# A minibinder on a MaoC-like domain

The binder covers a mixed surface on its target, a MaoC-like domain-containing protein from *Viridibacillus*: an exposed β-strand edge, a neighboring patch of methionine and aromatic side chains, and a polar loop. The 82-residue minibinder pairs its second strand with that edge and lays its first helix across the rest. Every structure and effect on binding described here is a computed estimate, presumably reasonable but not measured.

Target sequence: MVAFTRGDYVCENESVIISANDVKKYAETSNDFNAIHLDFQSAVEAGFEREIVHGMLVMGIAESRLSVVFPTSFVVSYETKFLHPVLVGELLTISYVVIDEDLDFITIKIEVTIENGKIAIIGVIQFTNVGG

Starting binder: RELTLRLTFPRPRVGDPEADEEAARAKAKQATEKGMAFANPLLDGLIPAAFASGSDTEVSMRVDVDIDPDTITVTVRARELN

The two are predicted to dock like this:
Amino acid sequence: MVAFTRGDYVCENESVIISANDVKKYAETSNDFNAIHLDFQSAVEAGFEREIVHGMLVMGIAESRLSVVFPTSFVVSYETKFLHPVLVGELLTISYVVIDEDLDFITIKIEVTIENGKIAIIGVIQFTNVGG
Amino acid sequence: RELTLRLTFPRPRVGDPEADEEAARAKAKQATEKGMAFANPLLDGLIPAAFASGSDTEVSMRVDVDIDPDTITVTVRARELN
């Protein structure tokens, strides 16, 4: 139903803050209690400014947003590169751009940008195209 | 270094083509979420090394969903490049 072309934004860029409580809840649901996400001292000892967000939590948020846009489609492939840690409580900007589209599939590039303008995460998700 | 997880599920069959497709989509979504959740702790073992001390190590993760007439297969690959 919704027609997209290469270069189109799928939806407006999203401003997101992932709180310590969000991270704590995700640790419980993912069974990932690595101290770099949950304990300030442990994160500092690992070389980070403070606790960092689970990488896949960020991409889970992005996928959830895309499920609203493509409610009858499902993921065919999902690739993520982790380029910079995301700090708990840091303001993120997430963009969603079509990079390929045909009758069978639509491919979306996801870029997660942190406050200083660095790209922390690049994701590429391929969905089944609706009606294809 | 590379870690691979492969999860295979029977494709659901209800007996109605439209319902079968919806059930397959739901199962694929569930399988993908499980695969991603399983992969996250493994990825955490790679991330500190990748970002500590200005490392040039790259960390990536890929999930592939293959839907065959009889099965749904989710493959998760986590990779570290030095």

Each mutant is made from, and compared with, the running best, which is initially the starting binder. All mutations are in the binder.

## 1. Positions 29 and 61

The first mutant changes lysine 29 to arginine and methionine 61 to valine. Lys29, in the helix, only grazes target Ser67. Met61, in the strand, rests on target Met56 and pairs its backbone with Thr80.

The mutant is predicted to bind the target far more tightly, and it becomes the running best. Arg29 hydrogen-bonds to the backbone of target Pro71 and Ser73 and lies against Phe74. Val61 keeps the pairing and touches target Met56, Met59 and Phe82. A compact, β-branched residue suits a strand and may let the helix settle closer, although either mutation could account for the gain.

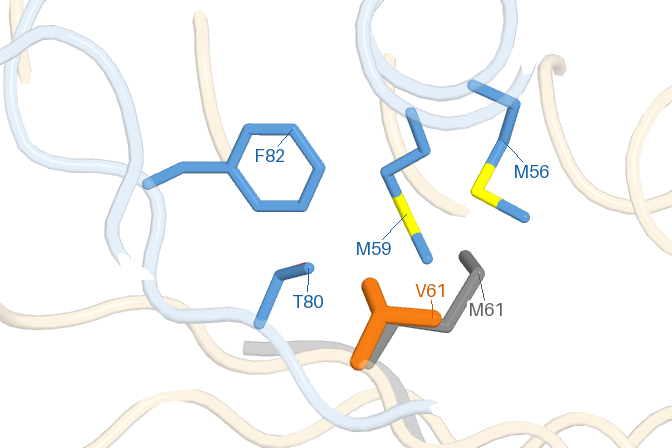
Methionine 61 to valine, with the old side chain in gray, the new one in orange, and target Met56, Met59, Thr80 and Phe82 in blue. Dashes in these pictures mark polar contacts in a single prediction; only those that persist from model to model count as bonds in the text.

## 2. Positions 51 and 60

This mutant changes phenylalanine 51 to asparagine and serine 60 to alanine. Phe51, in the helix, sits among target Phe48, Phe82, Leu83, His84 and Pro85, while Ser60, in the strand, touches target Lys81.

The pair is predicted to be strongly unfavorable for binding. Asn51 still meets target Phe48 and hydrogen-bonds to the backbone of Ala46 and Gly47, while binder Ala60 scarcely reaches the target. Lost aromatic packing may contribute, but its cost cannot be separated from that of removing the serine.

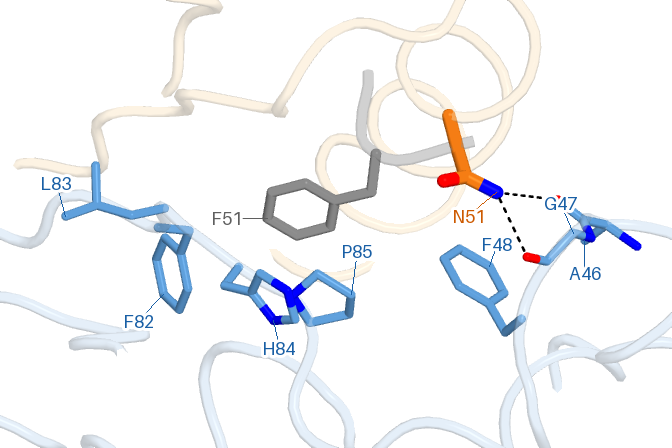
Phenylalanine 51 to asparagine, with target Ala46 to Phe48 and Phe82 to Pro85.

## 3. Positions 40 and 43

Both mutations lie in the helix: asparagine 40 to isoleucine and leucine 43 to tryptophan. Asn40 hydrogen-bonds to target Tyr26 and the Met56 backbone and touches Asp32 and His54. Binder Leu43 rests on target Met56.

This binder is a much weaker predicted hit than the running best. Ile40 occupies the same site without hydrogen bonds, and Trp43 finds no lasting partner. The isoleucine probably leaves polar groups unsatisfied, and the indole may be too large.

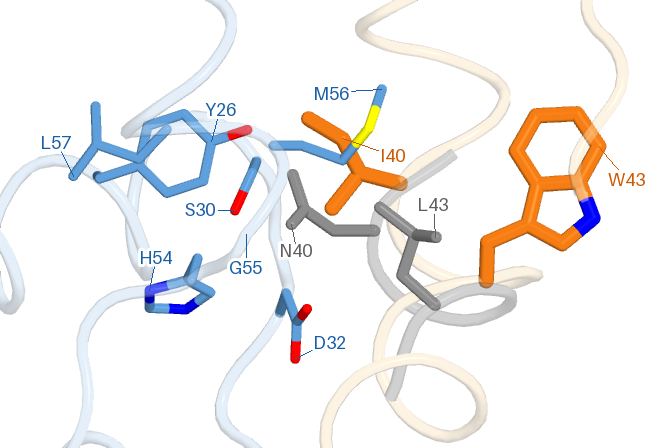
Asparagine 40 to isoleucine and leucine 43 to tryptophan, with target Tyr26, Ser30, Asp32, His54 and Met56.

## 4. Positions 59 and 60

In the strand, the mutations are valine 59 to tyrosine and serine 60 to arginine. Val59 pairs its backbone with target Phe82, and Ser60 touches target Lys81.

The computed effect on binding is unfavorable. Yet Tyr59 adds packing against target Phe82, and Arg60 forms a salt bridge with target Glu79. These contacts do not explain the loss.

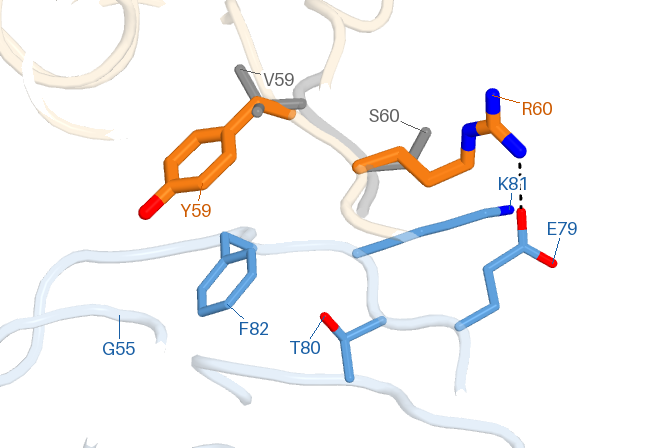
Valine 59 to tyrosine and serine 60 to arginine, with target Glu79 to Phe82.

## 5. Positions 40 and 61

Here asparagine 40 to alanine accompanies valine 61 to methionine. Asn40 hydrogen-bonds to target Tyr26 and Met56, and Val61 nestles against target Met56, Met59 and Phe82.

In comparison to the running best, the mutant shows a large loss of predicted affinity. Ala40 retains only its packing against target Met56, and Met61 lacks the contact with target Phe82. Missing hydrogen bonds and a poorer nonpolar fit may both contribute.

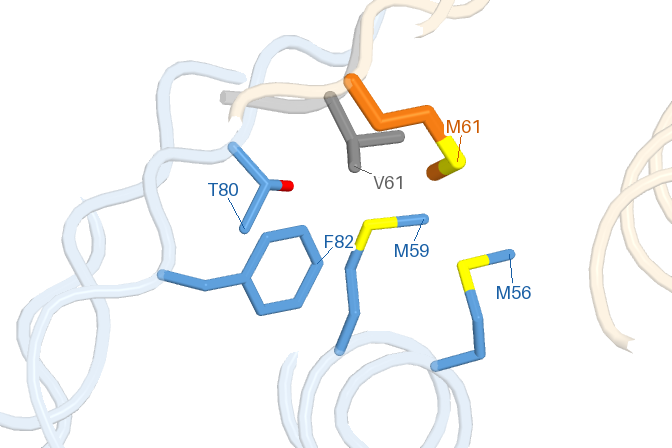
Valine 61 to methionine, with target Met56, Met59, Thr80 and Phe82.

## 6. Positions 61 and 63

Valine 61 to methionine now comes with valine 63 to isoleucine. Val61 sits on the target's methionine patch, and Val63 pairs its backbone with target Tyr78.

The modelled complex is far less tight than that of the running best. Both positions keep their backbone hydrogen bonds, but Met61 loses the valine's packing. Larger side chains seem to fit poorly on this face of the strand.

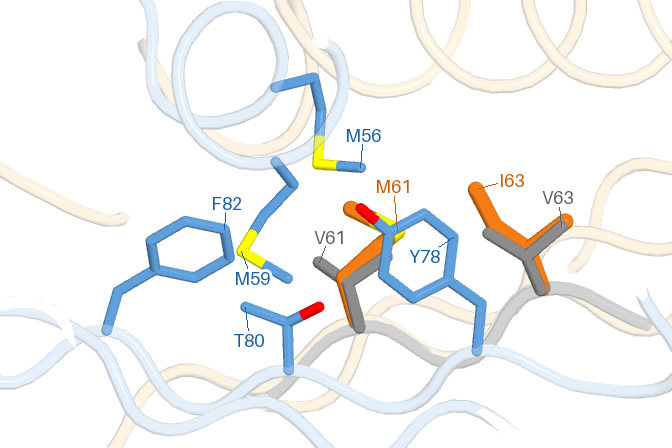
Valine 61 to methionine and valine 63 to isoleucine, with target Met56, Met59, Tyr78, Thr80 and Phe82.

## 7. Positions 37 and 57

The mutations are alanine 37 to valine and threonine 57 to valine. Ala37, in the helix, touches target Tyr26 and Ser30, whereas Thr57, in a loop, has no regular partner.

Together they are predicted to be about neutral for binding and are not kept. Val37 touches only target Ser30, and Val57 remains unengaged. Small gains and losses along the helix may cancel.

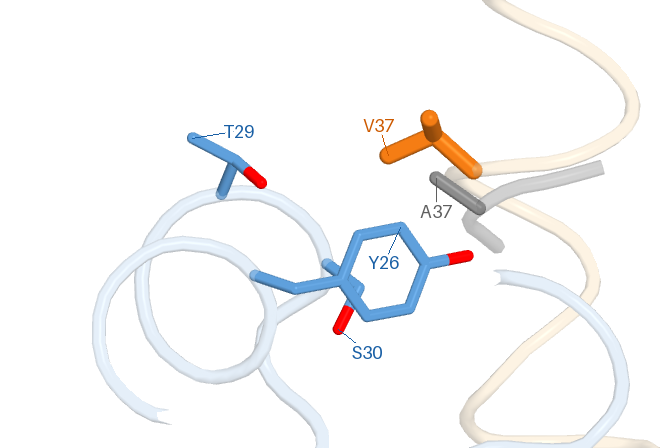
Alanine 37 to valine, with target Tyr26, Thr29 and Ser30.

## 8. Positions 25 and 28

This mutant changes arginine 25 to leucine and alanine 28 to isoleucine. Both original residues lean from the helix onto target Phe74.

The binder is a comparable hit in the prediction, so the running best stands. Both new side chains still meet target Phe74, and Leu25 adds target Thr72, but binder Arg29 leaves the ring. Packing appears to be redistributed without net benefit.

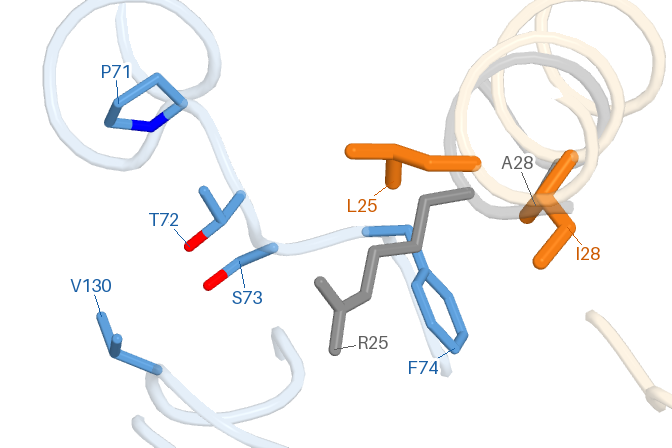
Arginine 25 to leucine and alanine 28 to isoleucine, with target Pro71 to Phe74.

## 9. Positions 28 and 47

Alanine 28 to leucine is combined with isoleucine 47 to valine, both in the helix. Ala28 touches target Phe74, and Ile47 touches target Phe82.

The computed effect on binding is strongly unfavorable. Leu28 stays on target Phe74, but binder Arg29 loses that ring and its hydrogen bond to target Ser73. Val47 meets target Phe48 in place of Phe82. The leucine may crowd its neighbor, and the valine may be too short.

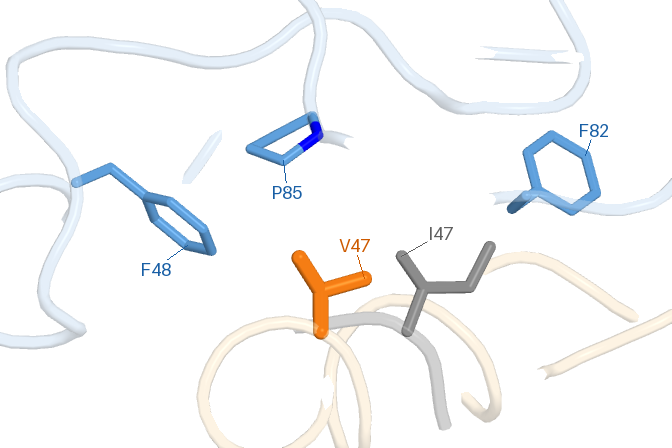
Isoleucine 47 to valine, with target Phe48, Phe82 and Pro85.

## 10. Positions 38 and 61

The mutations are phenylalanine 38 to isoleucine and valine 61 to arginine. Phe38, in the helix, merely brushes target Thr29, while Val61 lies against target Met56, Met59 and Phe82.

Relative to the running best, predicted affinity falls steeply. The binder adopts a different pose, in which Ile38 skims target Met56 and Arg61 has no stable contact. Most likely the nonpolar patch cannot accommodate a long, charged side chain.

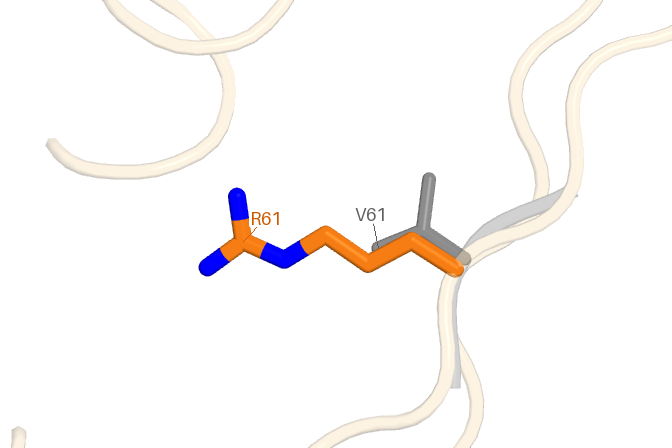
Valine 61 to arginine, with the old binder superimposed on the new pose.

## 11. Positions 38 and 47

Phenylalanine 38 to valine comes with isoleucine 47 to arginine. Phe38 lies at the margin near target Thr29, and Ile47 rests on target Phe82.

The mutant is expected to bind less tightly than the running best. Val38 makes no lasting contact, and Arg47 only grazes target Ile52, His54 and Gly55. Losing the hydrocarbon contact with target Phe82 is a plausible cause.

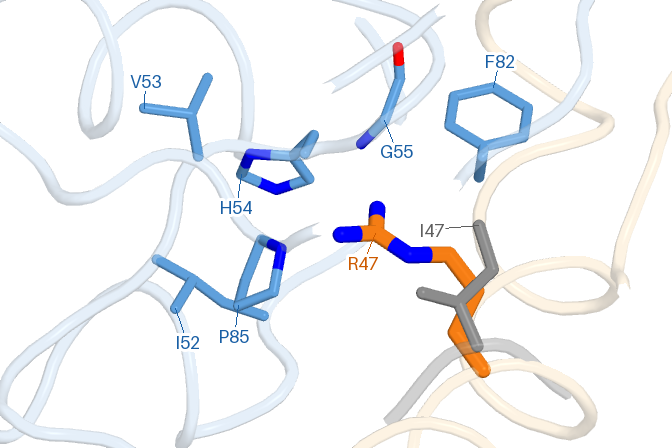
Isoleucine 47 to arginine, with target Ile52 to Gly55, Phe82 and Pro85.

## 12. Positions 28 and 29

This mutant changes alanine 28 to leucine and arginine 29 to glutamine. Both original residues touch target Phe74, and Arg29 also hydrogen-bonds to the backbone of target Pro71 and Ser73.

The pair is predicted to be unfavorable for binding. Leu28 keeps the ring contact, but Gln29 disengages from the target. The cost could come from the arginine's lost contacts, the leucine's shape, or both.

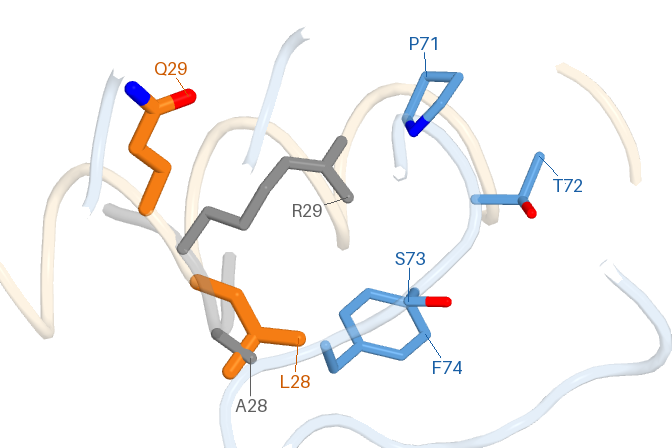
Arginine 29 to glutamine and alanine 28 to leucine, with target Pro71 to Phe74.

## 13. Positions 40 and 48

The mutations are asparagine 40 to serine and proline 48 to valine. Asn40 hydrogen-bonds to target Tyr26 and Met56, and Pro48, further along the helix, touches target Ile36 and Phe48.

This binder is a stronger predicted hit, and both mutations pass into the running best. Ser40 hydrogen-bonds to target Asp32 while still touching Tyr26 and Met56. Val48 keeps the proline's partners, and binder Ile47 gains target Met56. A small hydroxyl-bearing residue may suit the polar site, and replacing proline may steady the helix by restoring a backbone NH.

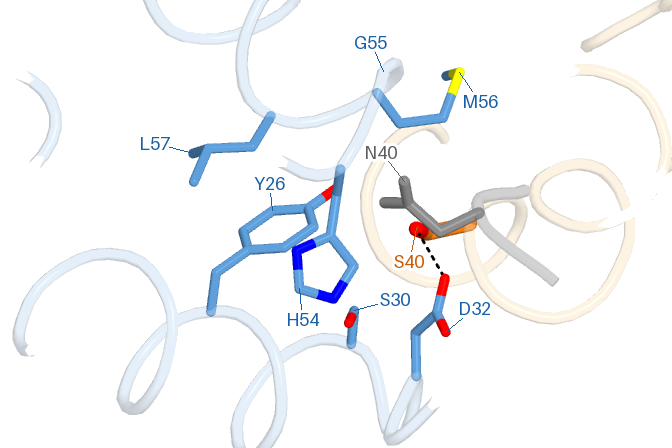
Asparagine 40 to serine, with target Tyr26, Ser30, Asp32, His54 and Met56.

## 14. Positions 52 and 59

Alanine 52 to leucine accompanies valine 59 to alanine. Ala52, in the helix, hardly reaches target Ala46 and Phe48, and Val59 pairs with target Phe82.

The computed effect on binding is essentially nil, and neither mutation is kept. Leu52 now rests on target Phe48, and Ala59 preserves the pairing, presumably because it requires only the backbone.

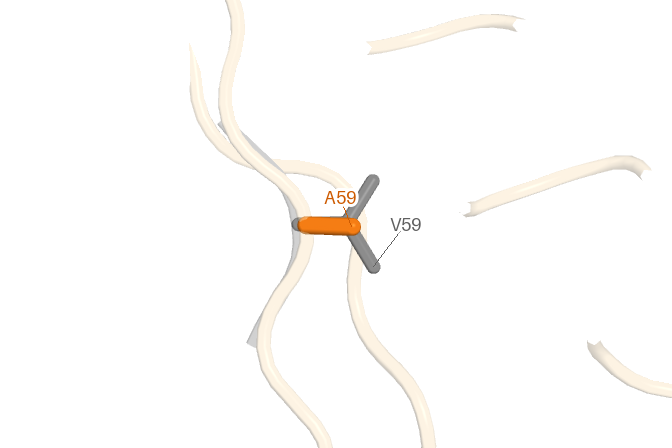
Valine 59 to alanine, with no target residue near enough to be drawn.

## 15. Positions 29 and 51

This mutant changes arginine 29 to isoleucine and phenylalanine 51 to asparagine. In the present running best, Arg29 lies against target Ser73 and Phe74, and Phe51 against target Phe48, Phe82, His84 and Pro85.

Compared with the running best, which stays in place, the mutant shows little change in predicted affinity. Ile29 only skims target Phe74, and Asn51 touches target Phe48 and hydrogen-bonds to the Gly47 backbone. Binder Leu43 gains target Gly55, Met56 and Phe82, perhaps in compensation. Neither original residue appears indispensable in this background.

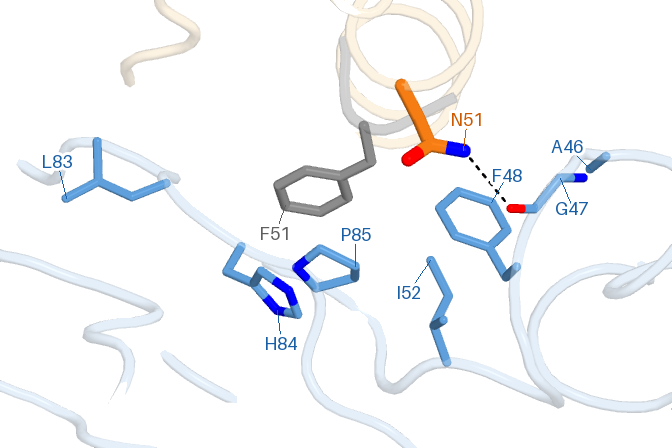
Phenylalanine 51 to asparagine, with target Ala46 to Phe48 and Leu83 to Pro85.

## 16. Positions 41 and 65

The mutations are proline 41 to lysine and valine 65 to phenylalanine. Pro41, in the helix, fits against target Ser30, Asn31 and Asp32. Val65, in the strand, touches target Val75 and pairs with Val76.

The complex is predicted to be far less tight than that of the running best. Lys41 hydrogen-bonds to the backbone of target Asn31 but leaves Ser30. Phe65 keeps the valine's partners, yet binder Arg29, Thr32 and Met36 lose target Phe74, Val75 and Tyr78, respectively. Added bulk at either position may lift the helix.

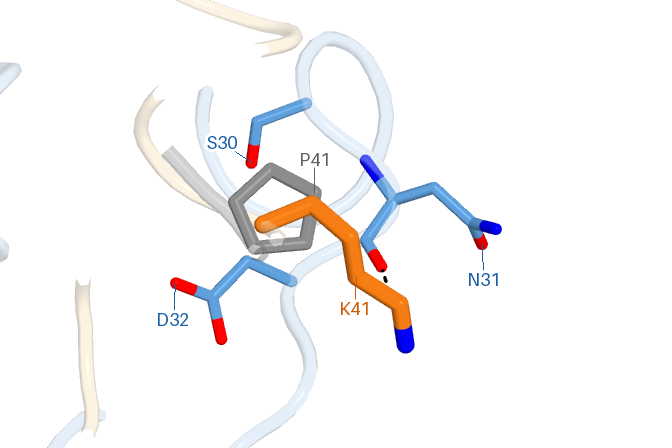
Proline 41 to lysine, with target Ser30, Asn31 and Asp32.

## 17. Positions 25 and 40

Arginine 25 to asparagine is combined with serine 40 to histidine. Arg25 leans on target Phe74, and Ser40 hydrogen-bonds to target Asp32.

The combination is predicted to be unfavorable for binding. Asn25 keeps the ring contact, and His40 hydrogen-bonds to target Tyr26 and Asp32, but binder Thr32, Ala37 and Pro41 each lose some packing. The imidazole may make its bonds at the expense of the surrounding fit.

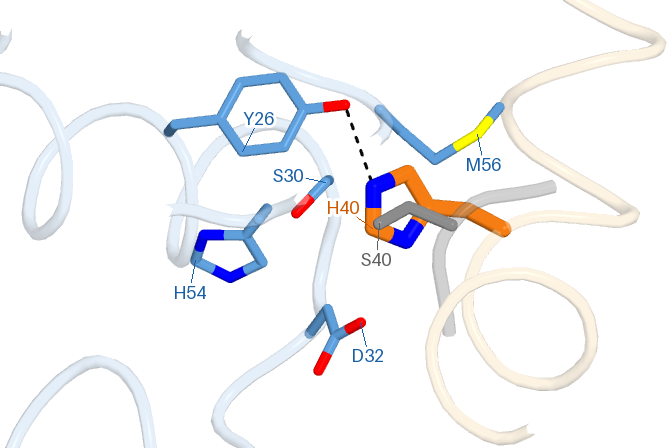
Serine 40 to histidine, with target Tyr26, Ser30, Asp32, His54 and Met56.

## 18. Positions 43 and 64

This mutant changes leucine 43 to asparagine and aspartate 64 to asparagine. Leu43 now only brushes target Met56, and Asp64, in the strand, grazes target Val76 and Ser77.

The binder is predicted to be a comparable hit and is not carried forward. Asn43 settles against target Met56, and Asn64 remains marginal. Both original side chains probably had little to lose.

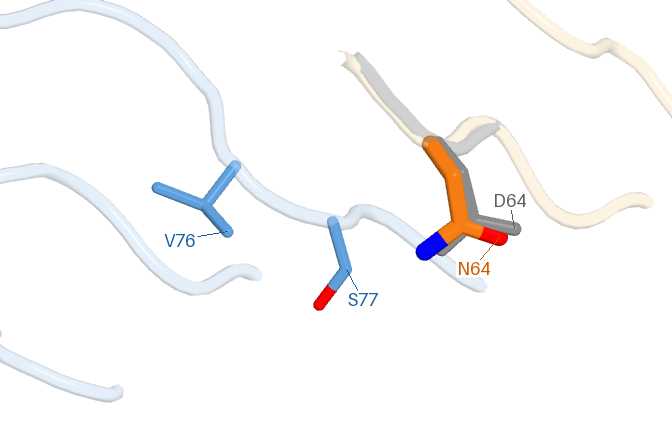
Aspartate 64 to asparagine, with target Val76 and Ser77.

## 19. Positions 22 and 81

The mutations are glutamate 22 to alanine and leucine 81 to arginine. Glu22, in the helix, has no regular target partner, and Leu81, in the third strand, just reaches target Lys81.

The computed effect on binding is negligible, and the running best stands. Neither new residue engages the target, which probably explains the indifference.

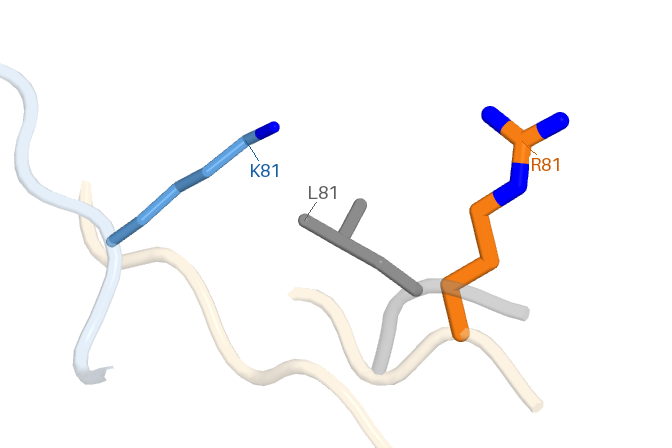
Binder leucine 81 to arginine, with target Lys81.

## What the target wants

The best design overall is mutant 13, which carries lysine 29 to arginine, asparagine 40 to serine, proline 48 to valine and methionine 61 to valine. It is predicted to bind far better than the starting binder, and its interface is modelled with confidence.

Final binder: RELTLRLTFPRPRVGDPEADEEAARAKARQATEKGMAFASPLLDGLIVAAFASGSDTEVSVRVDVDIDPDTITVTVRARELN

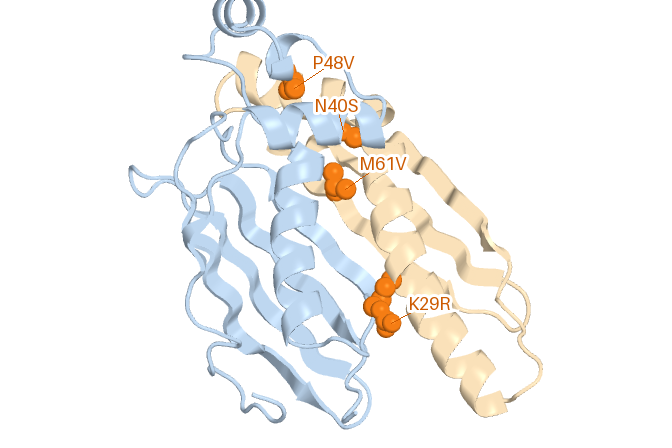
The final complex, with the target in pale blue, the binder in pale orange, and side chains that differ from the start as orange spheres.

The predictions favor a binder strand whose positions 59, 61, 63 and 65 pair with the backbone of target Phe82, Thr80, Tyr78 and Val76. Because the mutations come in pairs, individual preferences are inferences. The best supported is a compact, nonpolar valine at 61, facing target Met56, Met59 and Phe82. Valine also appears to suit 63 and 65.

On the helix, the predictions favor a small hydrogen-bonding residue at 40, beside target Tyr26 and Asp32, along with proline at 41, an isoleucine at 47 that reaches target Phe82, and valine at 48 against target Ile36 and Phe48. Binder Met36 on the methionine patch, Asp44 bonded to target Asn34 and His37, and Arg62 bridged to target Glu79 also belong to the interface, though none is varied. Arg29 and Phe51 cover its ends, but their value seems to depend on context.

The predictions argue against methionine or arginine at 61, valine or arginine at 47, a nonpolar or bulky residue at 40, and, less certainly, leucine at 28 or added bulk at 41, 63 and 65. An extra hydrogen bond or salt bridge does not by itself ensure better predicted binding, which seems to depend more on helix and strand both sitting close against the target.